# Designing a minibinder against a bacterial LIM zinc-binding protein

The target is a bacterial LIM zinc-binding domain-containing protein, or possibly one domain of it.

Target sequence: MDRANKPLPNDWRRQGQERYLRGVRLIPRAYRPYRPGWEHDHCEFCGAKFSCHEGDLKDGYSTEDGYHWLCAQCFADFKDEFAWELGEEVPEEPG

Starting 87-residue minibinder: SIVKEIIKILKEAYKKGRLIKIINPEGTYLLDGENKERDAIINEINVKLLREELKKPIPAKILIFDKDDGLFVVQLSSGEVLRIEIQ

Predicted structure:
Amino acid sequence: MDRANKPLPNDWRRQGQERYLRGVRLIPRAYRPYRPGWEHDHCEFCGAKFSCHEGDLKDGYSTEDGYHWLCAQCFADFKDEFAWELGEEVPEEPG
Amino acid sequence: SIVKEIIKILKEAYKKGRLIKIINPEGTYLLDGENKERDAIINEINVKLLREELKKPIPAKILIFDKDDGLFVVQLSSGEVLRIEIQ
Repeated sequence: MDRANKPLPNDWRRQGQERYLRGVRLIPRAYRPYRPGWEHDHCEFCGAKFSCHEGDLKDGYSTEDGYHWLCAQCFADFKDEFAWELGEEVPEEPG
Repeated sequence: SIVKEIIKILKEAYKKGRLIKIINPEGTYLLDGENKERDAIINEINVKLLREELKKPIPAKILIFDKDDGLFVVQLSSGEVLRIEIQ
């Protein structure tokens, strides 16, 4: 019954991401900053905030290097259009 | 204008050496100081894109303007998008 949404052709979230995200491998992950000094990220499509602070997204999908993040809604909405491959999460031990 | 504010914010963040993610019509870039010559070129290209929008009779469309979180997304008059994320 449940299918990914099919965003309209004029969906404002379409911002040219196909140039760098089409066909990439995305990994479901708990949010973690890209590198020291990085405190938050935003979904590449809708801009929803990821951070360690209460009220922000705590997990989603990222590229293998952790540079680009997607919220679950935008992943579901655009996965077929972008032909994303679902990768395997590597468990991260608490520091 | 909002575009003027974004130019100011981008230039100040760059001058202060903050980490800046840029996605523009040509690609995705991280300005982190590891290649200062490359970072300077990318910063100037994006400042120029925004400055050119100020000269046009049709204003650029602001999709996101979030000073607190450092996220700015602008649809240029061409229809192309410039996304700036500042840490």

The site on the target combines aromatic side chains (Trp12, Tyr20, Trp38, Tyr67), basic ones (Arg19, Arg35, Lys49) and a stretch from His40 to Glu44 with acidic groups and accessible backbone. The binder meets it with strands and loops.

All structures and binding outcomes here are computed predictions, and none comes from an assay. Each round mutates the reference, meaning the best design so far.

Round 1. Leu30Phe and Asp69Ile together lower predicted affinity. In the starting design, binder Leu30 lies against target Tyr34, Trp38 and Tyr67, while binder Asp69 forms a salt bridge with target Lys49. The variant cannot be placed reliably, so crowding and the loss of that charge are only possible causes.

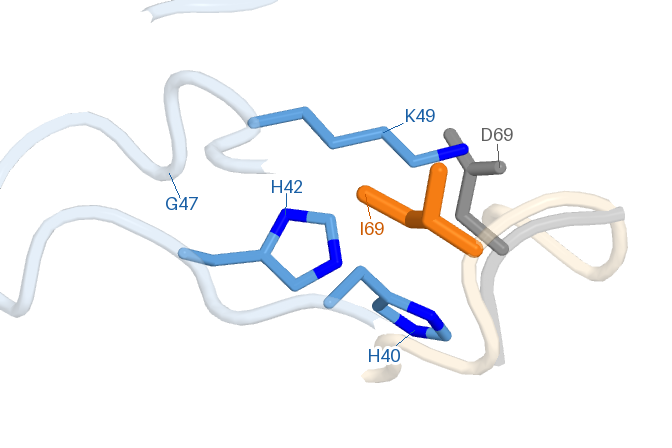
Asp69Ile overlaid on the earlier pose, with the old side chain gray, the new one orange and target His40, His42, Gly47 and Lys49 blue. In every panel, a dashed line is a polar contact in that particular model; some don't hold up in repeat predictions, and the text doesn't count them.

Round 2. Thr28Val, in the binder's second strand, ranks higher and becomes the reference. Threonine only grazes target Tyr20 and His68, whereas valine settles against Tyr20. Trading a hydroxyl for a methyl probably suits the aromatic surface, even though binder Tyr29 loses its backbone hydrogen bond to target Tyr67.

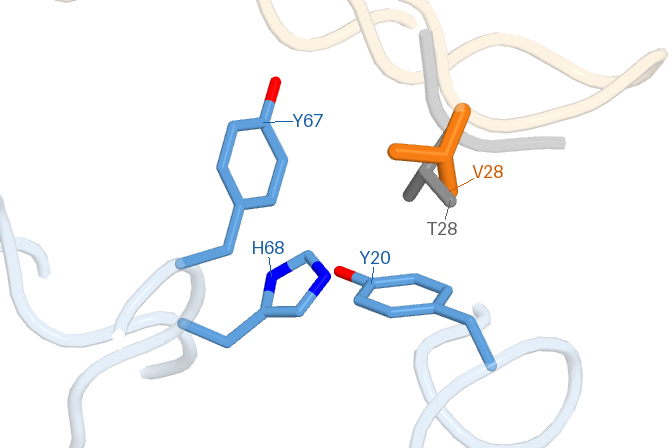
Thr28Val beside target Tyr20, Tyr67 and His68.

Round 3. With Gln87Lys at the binder's C-terminus, computed binding goes up, and the mutation is kept. Lysine retains the contacts with target Trp38 and the His40 backbone, gives up a hydrogen bond to the Glu39 backbone, and adds a salt bridge with Asp41. That charge pairing is the likely benefit. Elsewhere, binder Lys21 gains a hydrogen bond to target His68, and target Arg19 exchanges a backbone hydrogen bond with binder Asn24 for a salt bridge with binder Glu80.

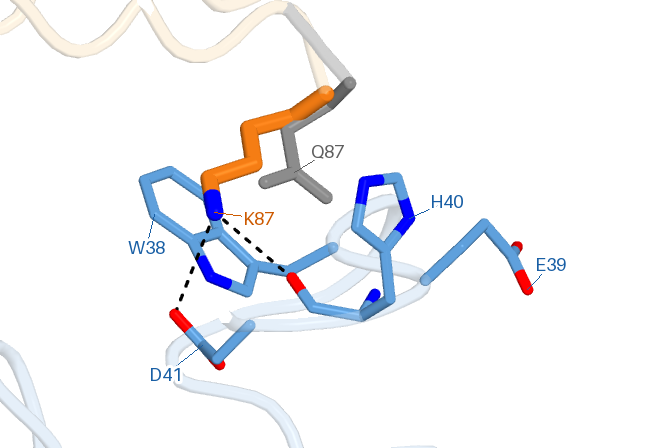
Gln87Lys with target Trp38, Glu39, His40 and Asp41.

Round 4. The loop mutant Leu19Lys is predicted to bind more weakly. Leucine only brushes target Pro36, Gly37 and Trp38, while lysine rests more fully on Trp38. Target Arg19 also switches back from binder Glu80 to Asn24. These contacts do not clearly explain the decline.

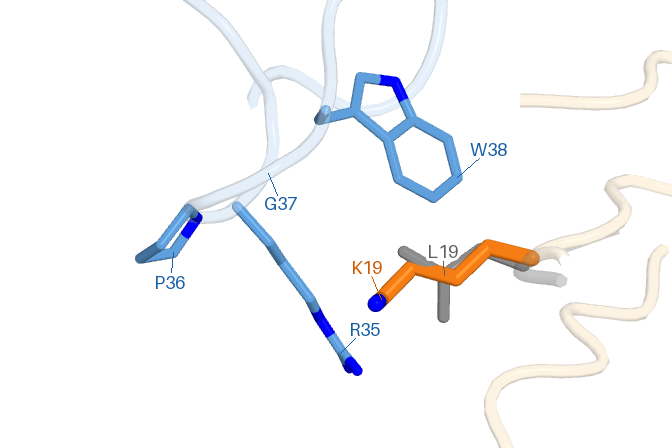
Leu19Lys near target Arg35, Pro36, Gly37 and Trp38.

Round 5. Arg83Glu, in the fifth strand, ranks far lower. The arginine hydrogen-bonds to the backbone of target His42, Cys43 and Glu44, and the variant has no dependable pose. Glutamate cannot donate those bonds, and its charge would plausibly be repelled by this acidic stretch.

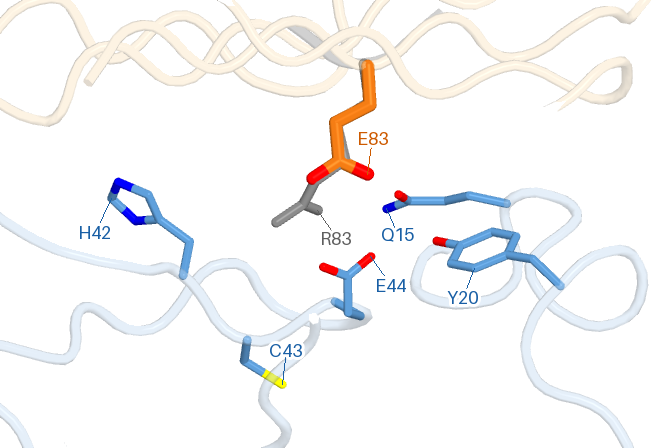
Arg83Glu overlaid on the earlier pose, with target Gln15, Tyr20, His42, Cys43 and Glu44.

Round 6. Predicted affinity is far lower for Pro25Lys with Arg83Ala, and the binding mode is again uncertain. In the reference, binder Pro25 makes a backbone hydrogen bond to target Arg19. Alanine removes the bonding group of binder Arg83 without adding a negative charge, which suggests that the arginine itself matters, although Pro25Lys may share the blame.

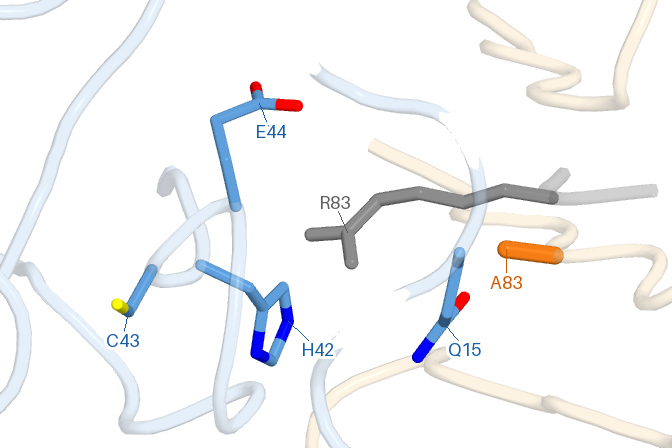
Arg83Ala with target Gln15, His42, Cys43 and Glu44.

Round 7. Computed binding goes down with Asp32Trp. This loop aspartate forms a salt bridge with target Arg35, whereas tryptophan lies against Tyr34 and Arg35. The added packing apparently does not make up for the charge pair. The bridge from binder Glu80 to target Arg19 also disappears.

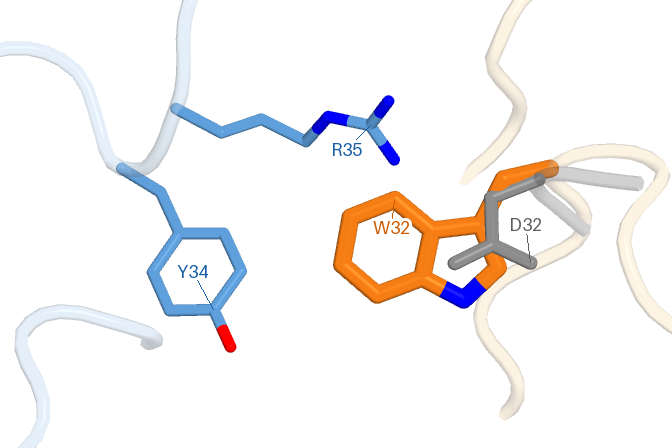
Asp32Trp beside target Tyr34 and Arg35.

Round 8. Leu71Arg, in the fourth strand, is predicted to bind much more weakly. Leucine nestles against target His42 and Gly47. No trustworthy placement emerges for the variant, but a long, charged side chain is probably hard to accommodate in such a close contact.

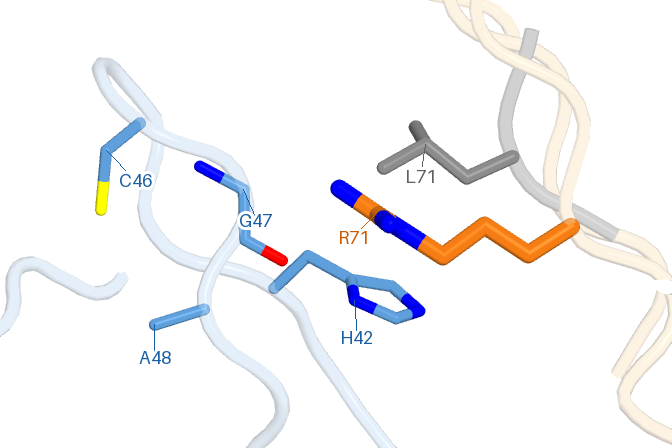
Leu71Arg with target His42, Cys46, Gly47 and Ala48.

Round 9. Asp32Asn ranks lower. Asparagine keeps roughly the shape of aspartate, yet loses the salt bridge and hardly contacts target Arg35. Target Arg19 again trades binder Glu80 for Asn24. Taken with round 7, this points to negative charge as the useful property at binder position 32.

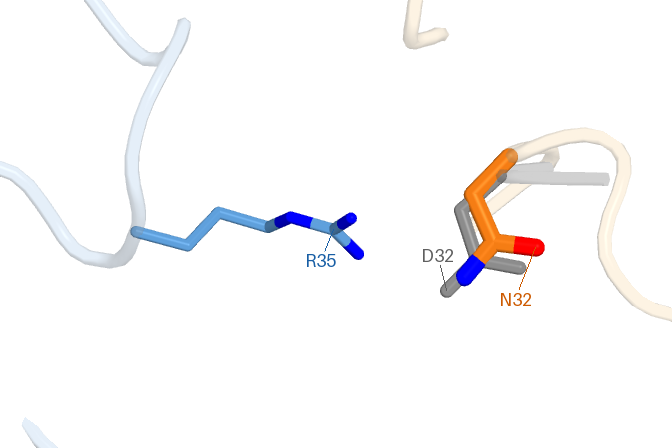
Asp32Asn next to target Arg35.

Round 10. Asn24Asp and Gln75Arg together give higher predicted affinity, and both are carried forward. Neither original residue has a lasting contact with the target. Binder Asp24 now makes a backbone hydrogen bond to target Arg19, and binder Arg75 reaches from the fourth strand to the backbone of target Arg14. Either could supply the gain. Binder Glu80 loses its bridge to target Arg19 here too, so that pair appears dispensable.

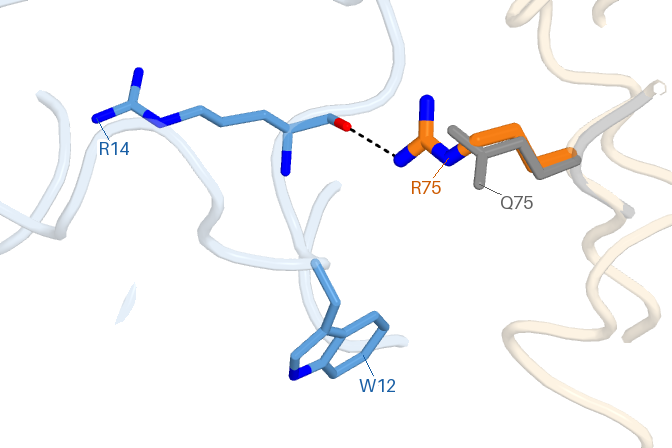
Gln75Arg with target Trp12 and Arg14.

Round 11. Combining Asp24Gly with Lys87Gln sends computed binding sharply down. Glycine preserves the backbone hydrogen bond to target Arg19, though it may loosen the first strand. Glutamine bonds to the backbone of target Glu39 and His40 but forfeits the Asp41 salt bridge, and binder Lys21 loses its bond to target His68. This round alone cannot separate the mutations.

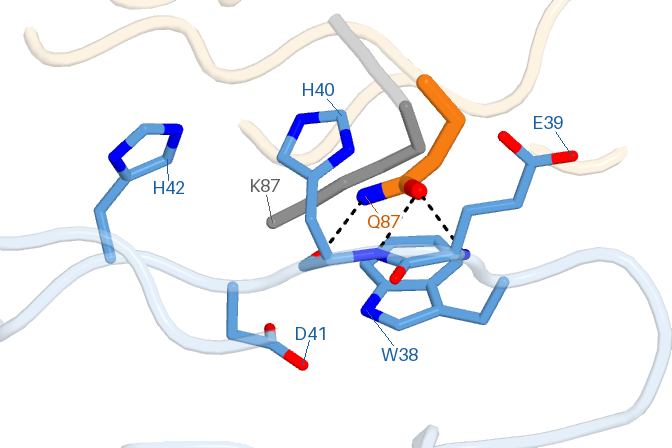
Lys87Gln along target Trp38 through His42.

Round 12. Predicted affinity is lower with Val28Leu. Both side chains contact target Tyr20, but the variant loses the hydrogen bonds from binder Lys21 to target His68 and from binder Arg83 to the target His42 backbone. The larger leucine may nudge the surrounding interface out of position.

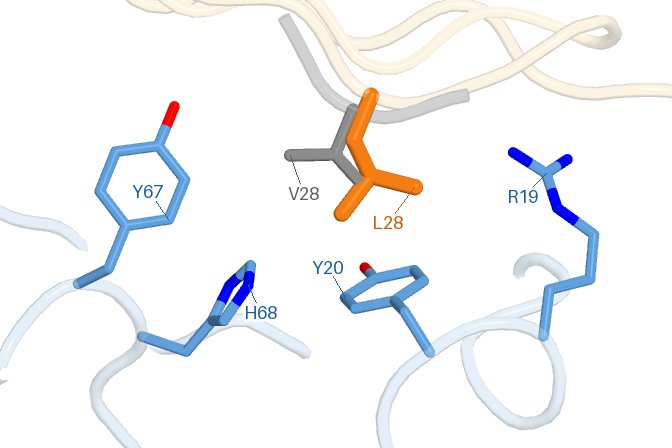
Val28Leu among target Arg19, Tyr20, Tyr67 and His68.

Round 13. Pro25Leu plus Lys87Ala ranks far lower, with no reliable model of the complex. Alanine cannot reproduce lysine's salt bridge to target Asp41 and offers little to Trp38. Binder Pro25 only skims target Arg19 in this reference, but it may shape its loop, so either mutation could contribute.

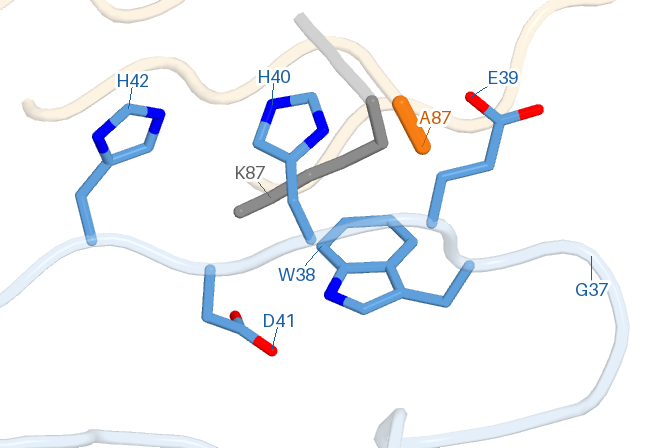
Lys87Ala along target Gly37 through His42.

Round 14. Ile23Thr, in the first strand, is predicted to bind far more weakly. Threonine still touches target Tyr20, but the hydrogen bonds from binder Lys21 to target His68 and from binder Asp24 to target Arg19 are gone. As in round 2, the tyrosine seems to prefer a fully nonpolar neighbor.

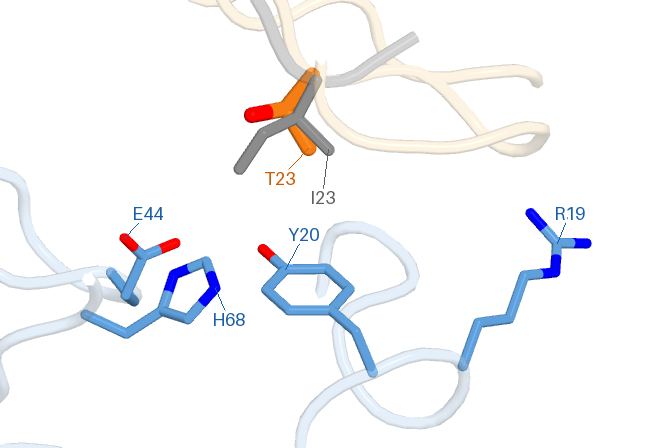
Ile23Thr with target Arg19, Tyr20, Glu44 and His68.

Round 15. Leu19Pro with Lys87Gln gives much lower predicted affinity. Proline loses leucine's light contact with the target loop around Gly37, and glutamine keeps target Trp38 and His40 but drops the Asp41 bridge. Binder Lys21 picks up target Asp41 while releasing His68, which evidently does not compensate.

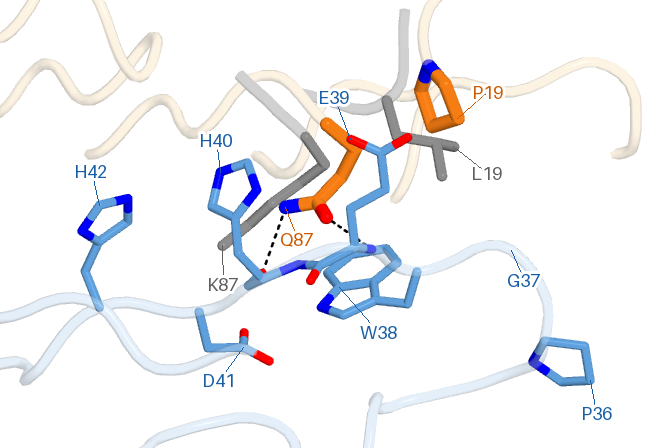
Lys87Gln and Leu19Pro with target Pro36 through His42.

Round 16. Lys87Gln alone ranks far lower. Contact with target Trp38 and the His40 backbone survives, and the Glu39 backbone bond returns, but the Asp41 salt bridge is lost. So are the bonds from binder Lys21 to target His68 and from binder Arg83 to the target Glu44 backbone. This reversion could account for rounds 11 and 15 by itself, leaving the effects of Asp24Gly and Leu19Pro unknown.

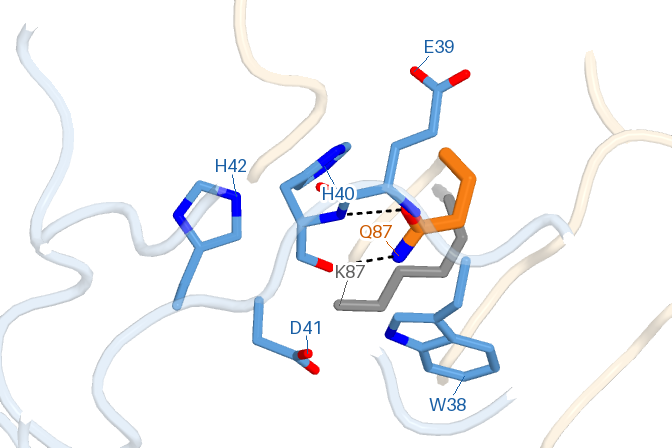
Lys87Gln with target Trp38, Glu39, His40, Asp41 and His42.

Round 17. With Lys21Tyr in the first strand, computed binding goes down steeply. The lysine lies against target Trp38 and Tyr67, pairs with Glu44, and hydrogen-bonds to His68 and the Tyr67 backbone. The variant's pose is unresolved, but a bulky, neutral ring seems a poor substitute for a flexible chain with a charged tip.

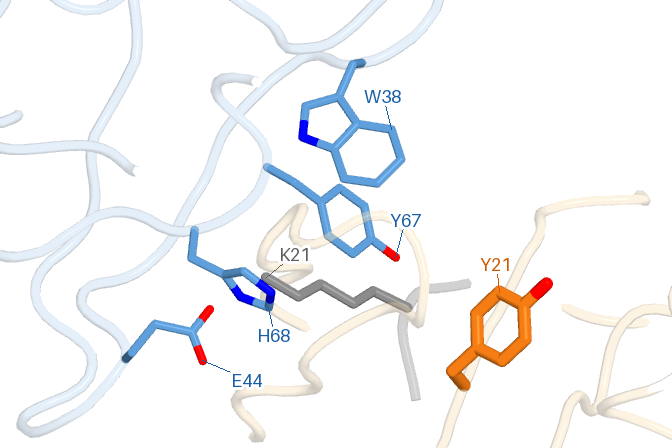
Lys21Tyr overlaid on the earlier pose, with target Trp38, Glu44, Tyr67 and His68.

Round 18. Ile23Thr with Lys87Gln is predicted to bind much more weakly, as each is alone. Threonine stays on target Tyr20, but binder Val28 loses that contact. Glutamine adds a hydrogen bond to target His40 while giving up the Asp41 bridge, and binder Lys21 and Arg83 lose the same bonds as in round 16.

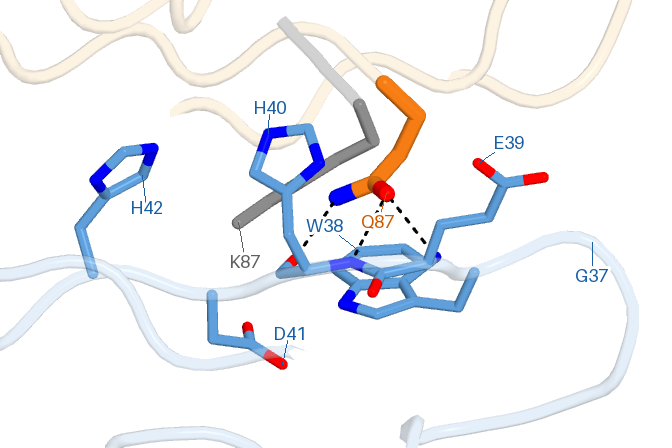
Lys87Gln beside target Gly37 through His42.

The best design overall is the reference from round 10, which carries Asn24Asp, Thr28Val, Gln75Arg and Gln87Lys. It ranks far higher than the starting design, and its interface is modelled with confidence.

Final sequence: SIVKEIIKILKEAYKKGRLIKIIDPEGVYLLDGENKERDAIINEINVKLLREELKKPIPAKILIFDKDDGLFVVRLSSGEVLRIEIK

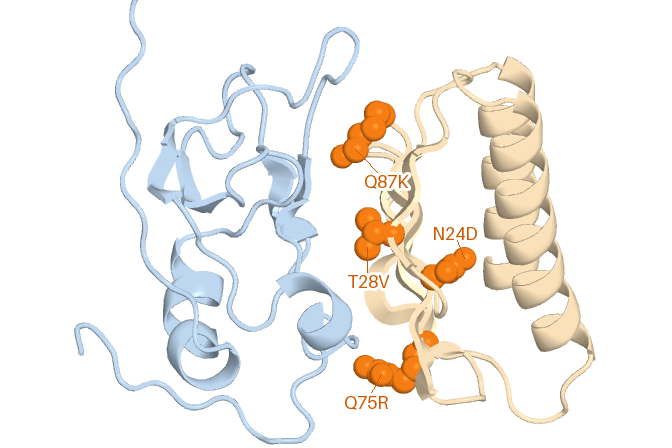
The whole final complex, with the target pale blue, the binder pale orange and side chains that differ from the start as orange spheres.

Against this target, the predictions favor positive hydrogen-bond donors facing the acidic stretch: binder Lys21 for target Glu44 and His68, binder Arg83 for the target backbone from His42 to Glu44, and binder Lys87 for target Asp41. They also favor aspartate at binder position 32, opposite target Arg35. Binder Asp24 with Arg75, and Leu30 with Asp69, look worth keeping, though the evidence covers them only as pairs.

For packing, the predictions prefer aliphatic side chains of the appropriate size, with binder Ile23 and Val28 on target Tyr20 and binder Leu71 on target His42 and Gly47. They disfavor threonine beside that tyrosine, leucine at binder position 28, lysine at 19 and arginine at 71, as well as giving up the charges at 21, 32, 83 or 87, even for extra packing or a neutral hydrogen bond.